Substitutions in a minibinder against a SnoaL-like protein

The target was a SnoaL-like domain-containing protein from Actinomycetes.

Target sequence: MADGTRIRELVARRAEAMRSGDAAALTADYLPEAVAFTLAPPLRHAAPELTDPATLTAWFTNFDGAVDYEVRDVEVVAGGGVAFCHSLHRLSAVPRGGSGAFVLWFRSTLGLREVDGRWRIAHEHASTPFHMDGTMAAAVDLTP

Starting binder sequence: MSSREEYEESEKWFREMLERLVEEARKTDDPEEKERIIQRIALAIILSPYYPPNTREMFEEARK

This is the structural model for those sequences.
């Protein structure tokens, strides 16, 4: 099976894990040395927090019903046991006690390594742009 | 400062920030303004999977 196909399958399985609240599957994809630059402080996340399913399990309890998660525009470049992958992600959820569904589009890049025949995440970068209208507000209202 | 210390500092900052937003929402009488603050709380929770609060209690307090 071609490396691009296997990495696209990894991305699809992670979207399904988000929808099913499978924190263990999600955290198992990270290499122990993985570093994530995510949407929230601090500037960098790493083990043990990044690889501990307990915090992500608790996060899933913040919503009424299942999280919805969609991944679009997946592009993969792979060779020599190293890959990067970028995509647009849609997260939708109903925060418990909130005002209804929240929808967020953001962009993600994964850096991956193949270890023992399995592609795993060495790096994750997620972001939204800023509005360039003088407010510098995070652009959490964009759609593809 | 070690990586764990940075995580603990960020967790403390996040919880204190949420407590301030909850208090701000609770003290706000204008329904539209209160709802905007509640949306900020919800967004912060969505964006931060590493610091899950007890969201039910938090939103109940904010809506008082």

All structures and outcomes here were predicted by computer, and none was measured in an experiment.

Round 1. I38V with L47F ranked about level with the starting design, which remained the running best. In the binder's second helix, L47 had only grazed the target, whereas F47 packed against target L91, F102 and L104, and V38 met target G98. The binder also shifted, gaining hydrogen bonds from its Q39 but losing others, along with the salt bridge from its R4 to target E49. The gains and losses may have cancelled.

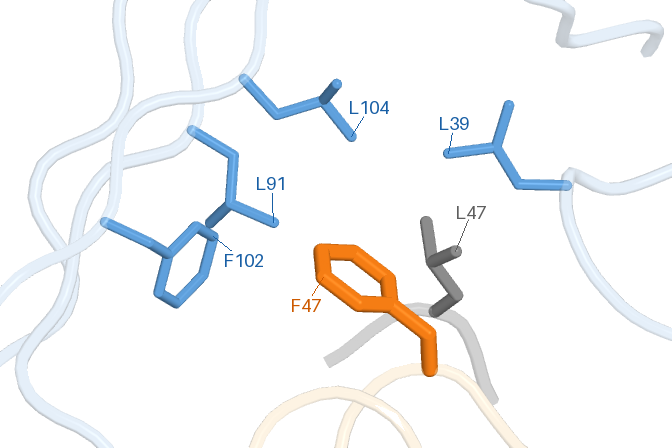
L47F is shown with target L39, L91, F102 and L104, with the old side chain gray, the new one orange and target residues blue. The close-ups each come from a single predicted structure, whose polar contacts are dashed; the text follows the consensus of the predictions, so the two can differ.

Round 2. I38L with L47M was predicted to be harmless, but brought no gain and was not kept. L38, like the isoleucine, only brushed target S99. The flexible M47 reached the hydrophobic target residues L39 and V140, but binder A42 and I46 lost their packing on target P95, possibly offsetting that contact.

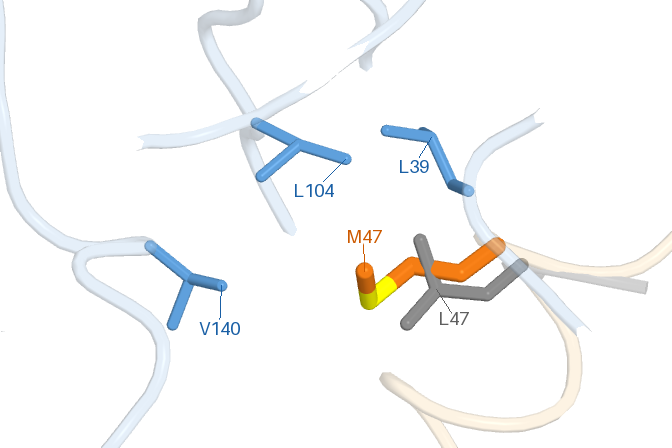
L47M is shown with target L39, L104 and V140.

Round 3. Y50Q with P53S left the ranking essentially unchanged, and the running best stood. In the binder loop after the second helix, Y50 had rested on target T38, H45 and L50. Glutamine kept the H45 contact and hydrogen-bonded to the backbone of target P41, apparently a fair trade for the ring. Position 53 stayed at the fringe of target N62.

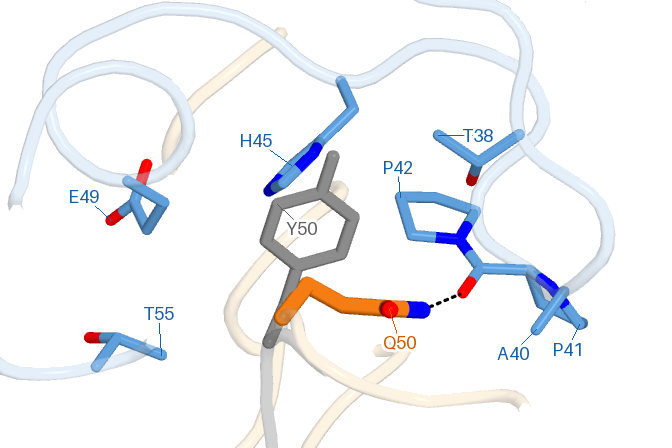
Y50Q is shown with target T38, A40, P41, P42, H45, E49 and T55.

Round 4. S10Y with I46R was predicted to weaken binding greatly and was discarded. No reliable complex emerged, so the new contacts were unknown. In the second helix, I46 had nestled against target F63, P95 and F102, a nonpolar site likely to resist a charge. Tyrosine might also have crowded target P41, where the small S10 of the first helix had sat.

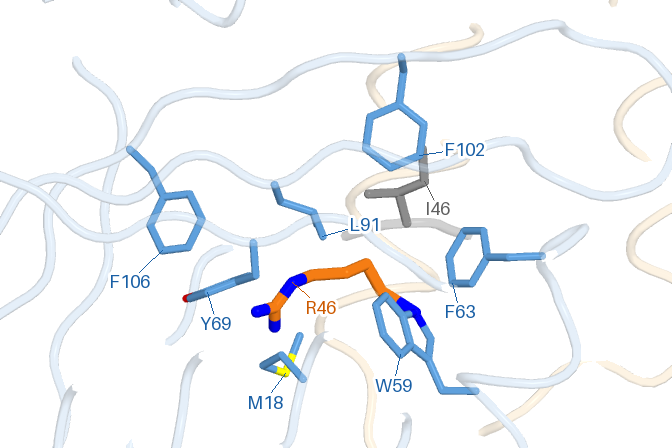
I46R is shown with target M18, W59, F63, Y69, L91, F102 and F106.

Round 5. L47Y with R63L ranked lower and was dropped. The binder could not be placed with confidence. Leucine could not reproduce the side-chain hydrogen bonds from R63, in the third helix, to the backbone of target G97 and G98. Tyrosine brought a hydroxyl to a position facing hydrophobic residues. Either could have been costly.

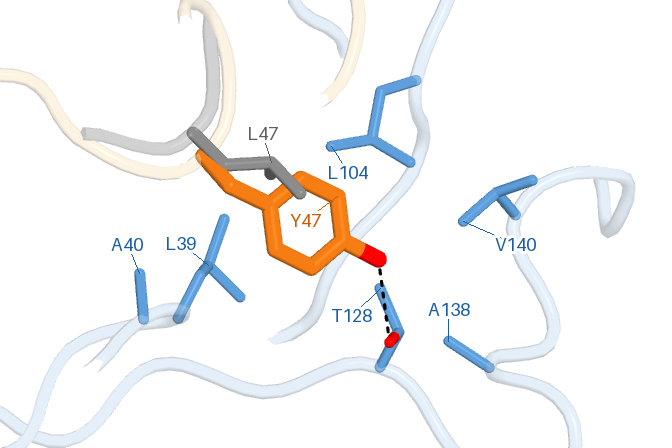
L47Y is shown with target L39, A40, L104, T128, A138 and V140.

Round 6. I38A with L47F was predicted to be harmful and was not kept. Its binding position was uncertain, but it differed from the round 1 design only in having alanine for valine at 38. Although I38 had hardly touched the target, a larger hydrophobic residue there seemed to matter, at least alongside F47, perhaps by supporting the binder's own fold.

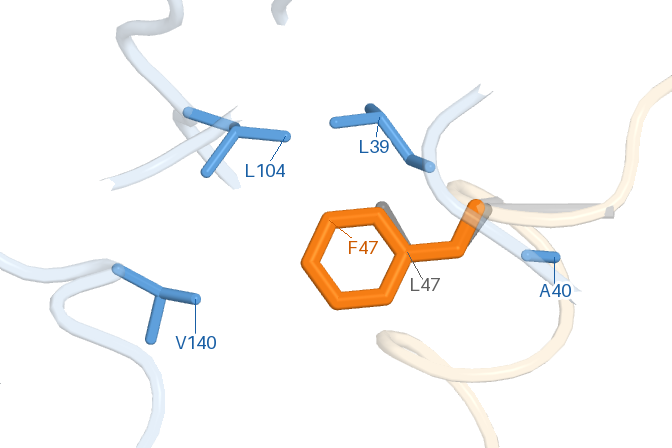
L47F is shown with target L39, A40, L104 and V140.

Round 7. R56K with R63K ranked about the same, leaving the starting design as the running best. In the third helix, R56 had placed a positive charge near target R96, and lysine kept that charge while making little contact. K63 retained the hydrogen bond to target G97 but not to G98, and binder F59 came away from target R96.

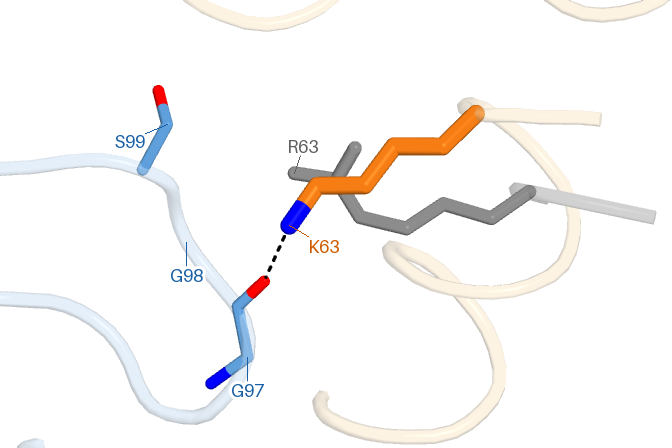
R63K is shown with target G97, G98 and S99.

Round 8. Y7F with L43A was predicted to strengthen binding, and the pair entered the running best. In the first helix, Y7 had packed on target E49, while F7 also reached P42 and H45. Binder Y50 gained contact with E49 too. In the second helix, A43 still met target F102 despite its smaller size. Losing the hydroxyl or trimming the leucine may have allowed a closer fit.

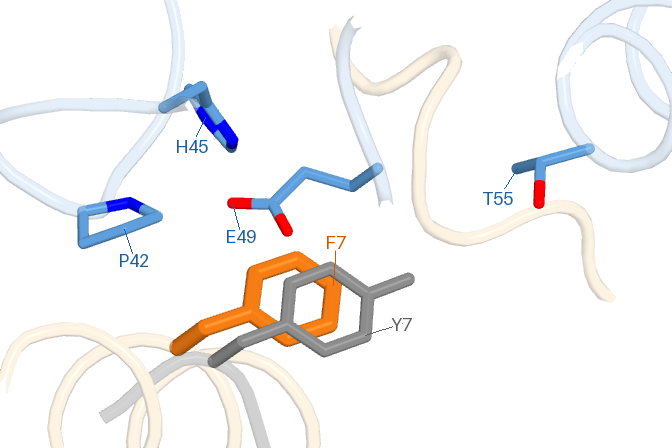
Y7F is shown with target P42, H45, E49 and T55.

Round 9. T55A with R56E ranked far higher, and both substitutions were carried forward. Position 56 went from a like charge beside target R96 to a glutamate packed against it, plausibly relieving a repulsion that lysine had preserved in round 7. A55 gave up threonine's hydroxyl but still packed on target N62, which now hydrogen-bonded to the binder backbone at both A55 and P53. The two contributions could not be separated.

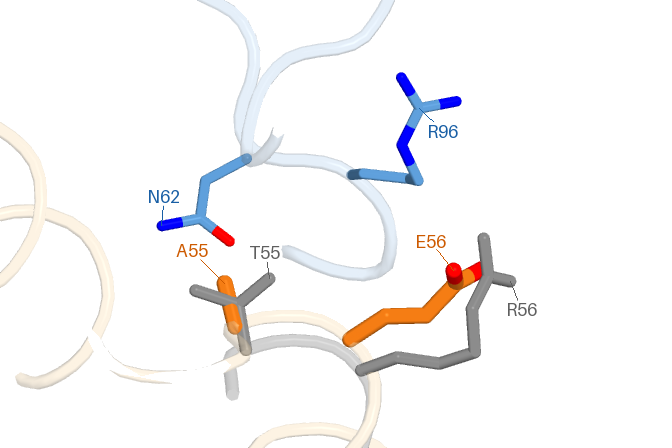
T55A and R56E are shown with target N62 and R96.

Round 10. E6I with Y51L was predicted to be very harmful, so the running best stood. In the first helix, I6 packed on target P42 as E6 had. In the loop, Y51 had lightly touched target P41, P42 and H45, and leucine grazed only P41. Binder A42 lost target P95, and binder R63 lost its bond to G98. Such distant losses suggested a change in how the binder sat.

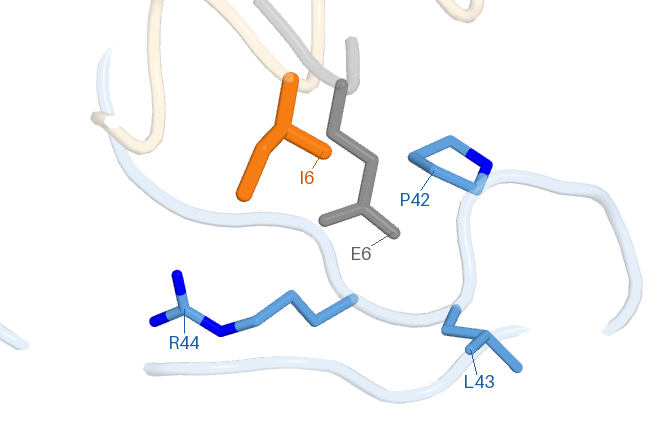
E6I is shown with target P42, L43 and R44.

Round 11. Q39K with Y51I ranked much lower and was set aside. In the second helix, K39 lost glutamine's faint contact with target S99. I51 packed on target A58 instead of lying near P41, P42 and H45. New polar contacts appeared, including a salt bridge from binder R4 to target E49, but binder P49 left target W59, and Y50 left H45 and E49. With round 10, this hinted that the loop needed a ring at 51.

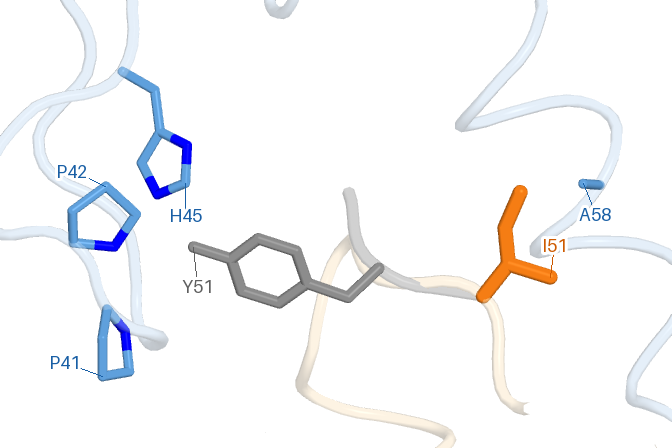
Y51I is shown with target P41, P42, H45 and A58.

Round 12. E35M with A55E was predicted to weaken binding sharply and was not adopted. In the second helix, M35 lacked even the slight contact of E35 with target S99. E55 reached the backbone of target R96, but the bonds from the binder backbone at 53 and 55 to target N62 disappeared. Binder P52 also lost its packing on target W59. The longer side chain may have disrupted the close approach that alanine allowed.

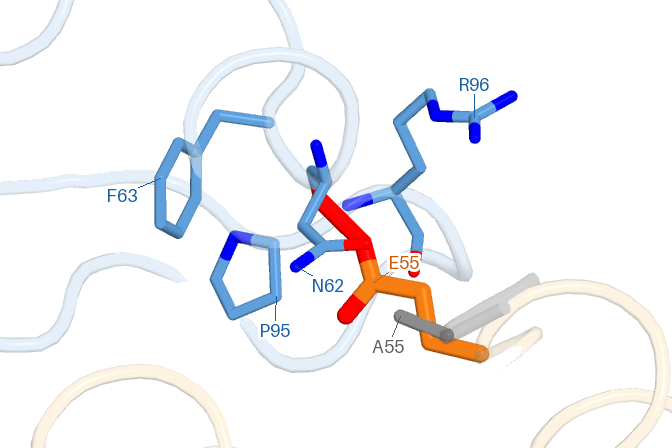
A55E is shown with target N62, F63, P95 and R96.

Round 13. E35S with I38L was predicted to be neutral, and the running best was retained. S35 made no lasting target contact, and L38 brushed target S99 where I38 had packed on G98. These edge contacts seemed dispensable, which made A55E the likelier cause of the drop in round 12.

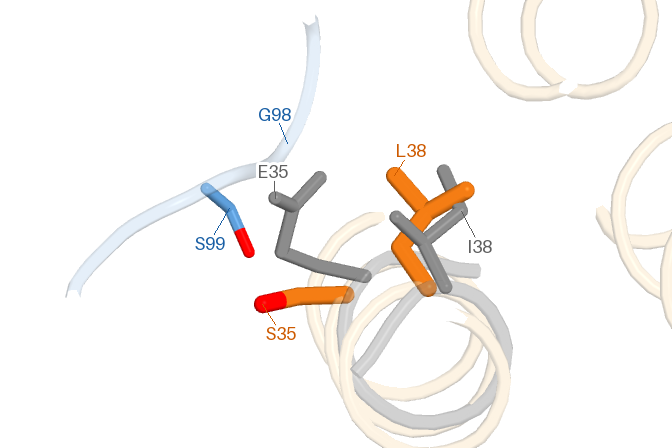
I38L and E35S are shown with target G98 and S99.

Round 14. F7K with F59Y ranked far lower and was discarded. K7 still touched target E49 but lost the ring's packing on H45. In the third helix, Y59 covered the same target stretch as F59, from P95 to G98, while binder P53 lost its backbone bond to target N62. Either the lost ring or the added hydroxyl could have been responsible.

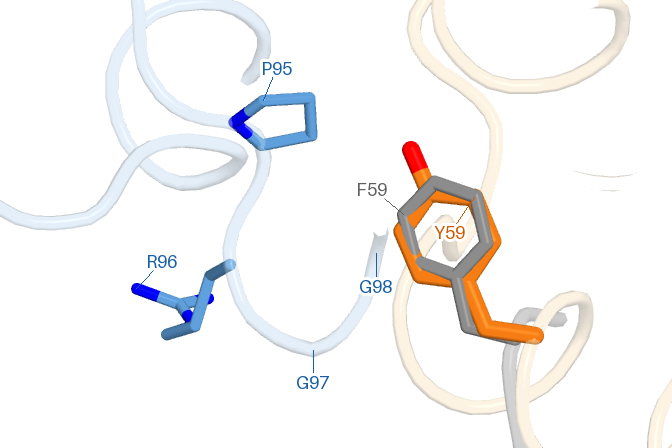
F59Y is shown with target P95, R96, G97 and G98.

Round 15. E35K with F59Y was predicted to weaken binding greatly, and neither was kept. K35, like the glutamate, only skimmed target S99. Y59 again kept the contacts of phenylalanine, though binder I46 lost target L91. The contacts explained little of so large a drop. Two such results with different partners cast suspicion on the hydroxyl at 59, although it was never tested alone.

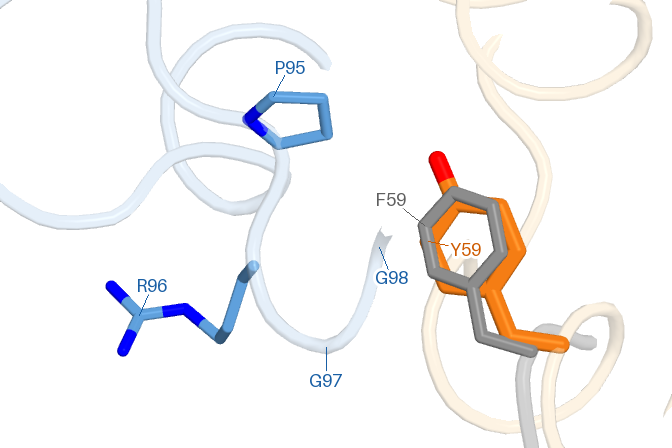
F59Y is shown with target P95, R96, G97 and G98.

Round 16. S48A with Y51F was predicted to be helpful and gave a new running best. Both substitutions removed a hydroxyl from the binder loop. A48, like serine, only grazed target A40 and W59, but F51 packed on target P42, which tyrosine had just touched. A flat, nonpolar ring suits a proline surface, which could also explain why leucine and isoleucine were poor stand-ins, though S48A may have contributed here.

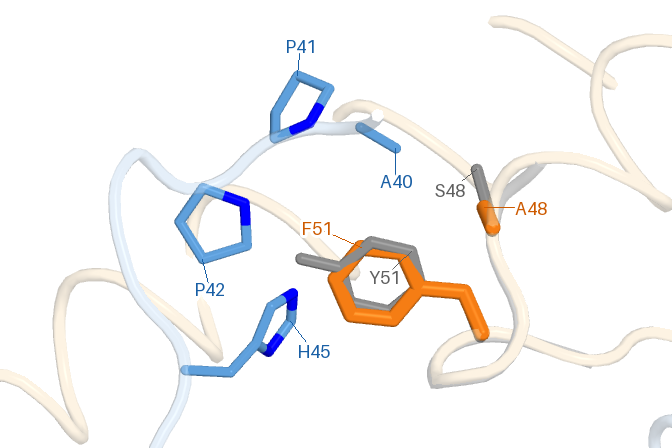
Y51F and S48A are shown with target A40, P41, P42 and H45.

Round 17. K27A with I46L ranked lower, so the running best was unchanged. Position 27, in the first helix, had no consistent target contact before or after. L46 kept the backbone bond to target W59 and the packing on F63, L91 and F102, but lost P95. Binder E6 also came away from target P42 and L43. Isoleucine's shape probably fitted better, though an effect of K27A on the fold remained possible.

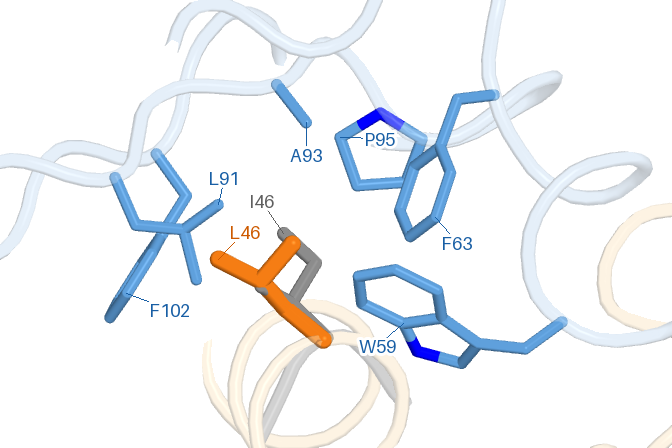
I46L is shown with target W59, F63, L91, A93, P95 and F102.

Round 18. E6A with S10A was predicted to weaken binding and was not carried forward. E6 had packed on target P42, hydrogen-bonded to the backbone of L43 and formed a salt bridge with R44, whereas alanine merely brushed P42. A10 added target P41 to the P42 contact that serine had made, which apparently did not make up for the lost carboxylate.

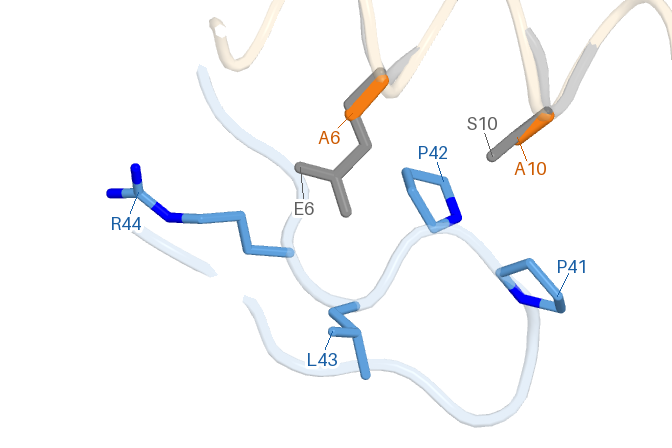
E6A and S10A are shown with target P41, P42, L43 and R44.

The best design overall came from round 16. It carried Y7F, L43A, S48A, Y51F, T55A and R56E, had a confidently predicted interface, and ranked far above the start.

Final binder sequence: MSSREEFEESEKWFREMLERLVEEARKTDDPEEKERIIQRIAAAIILAPYFPPNAEEMFEEARK

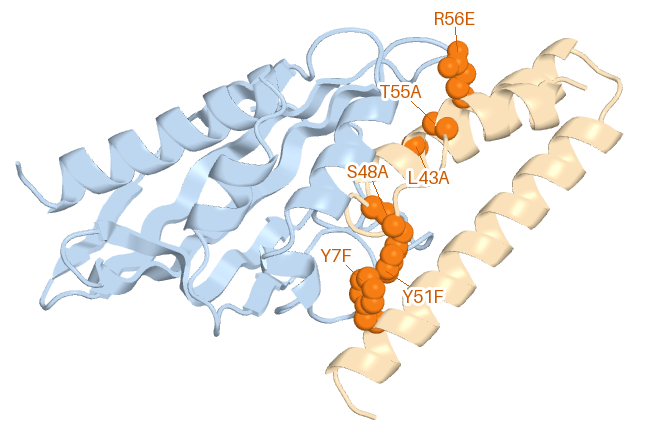
The whole final complex is shown with the target pale blue, the binder pale orange and the side chains that differ from the start as orange spheres.

The predictions favored a hydrophobic center with specific polar contacts around it, although substitutions always came in pairs, so most single-position preferences were inferences. At the center, binder I46 sat against target F63, L91, P95 and F102, while the backbone at 45 and 46 bonded to target W59 and binder P49 and P52 packed on it. The favored designs had phenylalanine at 7 against target H45 and E49, at 51 against P42, and at 59 along P95 to G98. They had glutamate at 6 for target R44 and at 56 for R96, alanine at 55 to let the backbone approach N62, and arginine at 63 for the backbone of G97 and G98, where lysine was also tolerated. Alanine fitted at 43 and 48.

Designs ranked lower when they carried arginine or leucine at 46, a branched aliphatic residue at 51, glutamate at 55, tyrosine at 59 or alanine at 38, or when they gave up E6 or the ring at 7. Extra hydrophobic contact at 47 brought no predicted gain.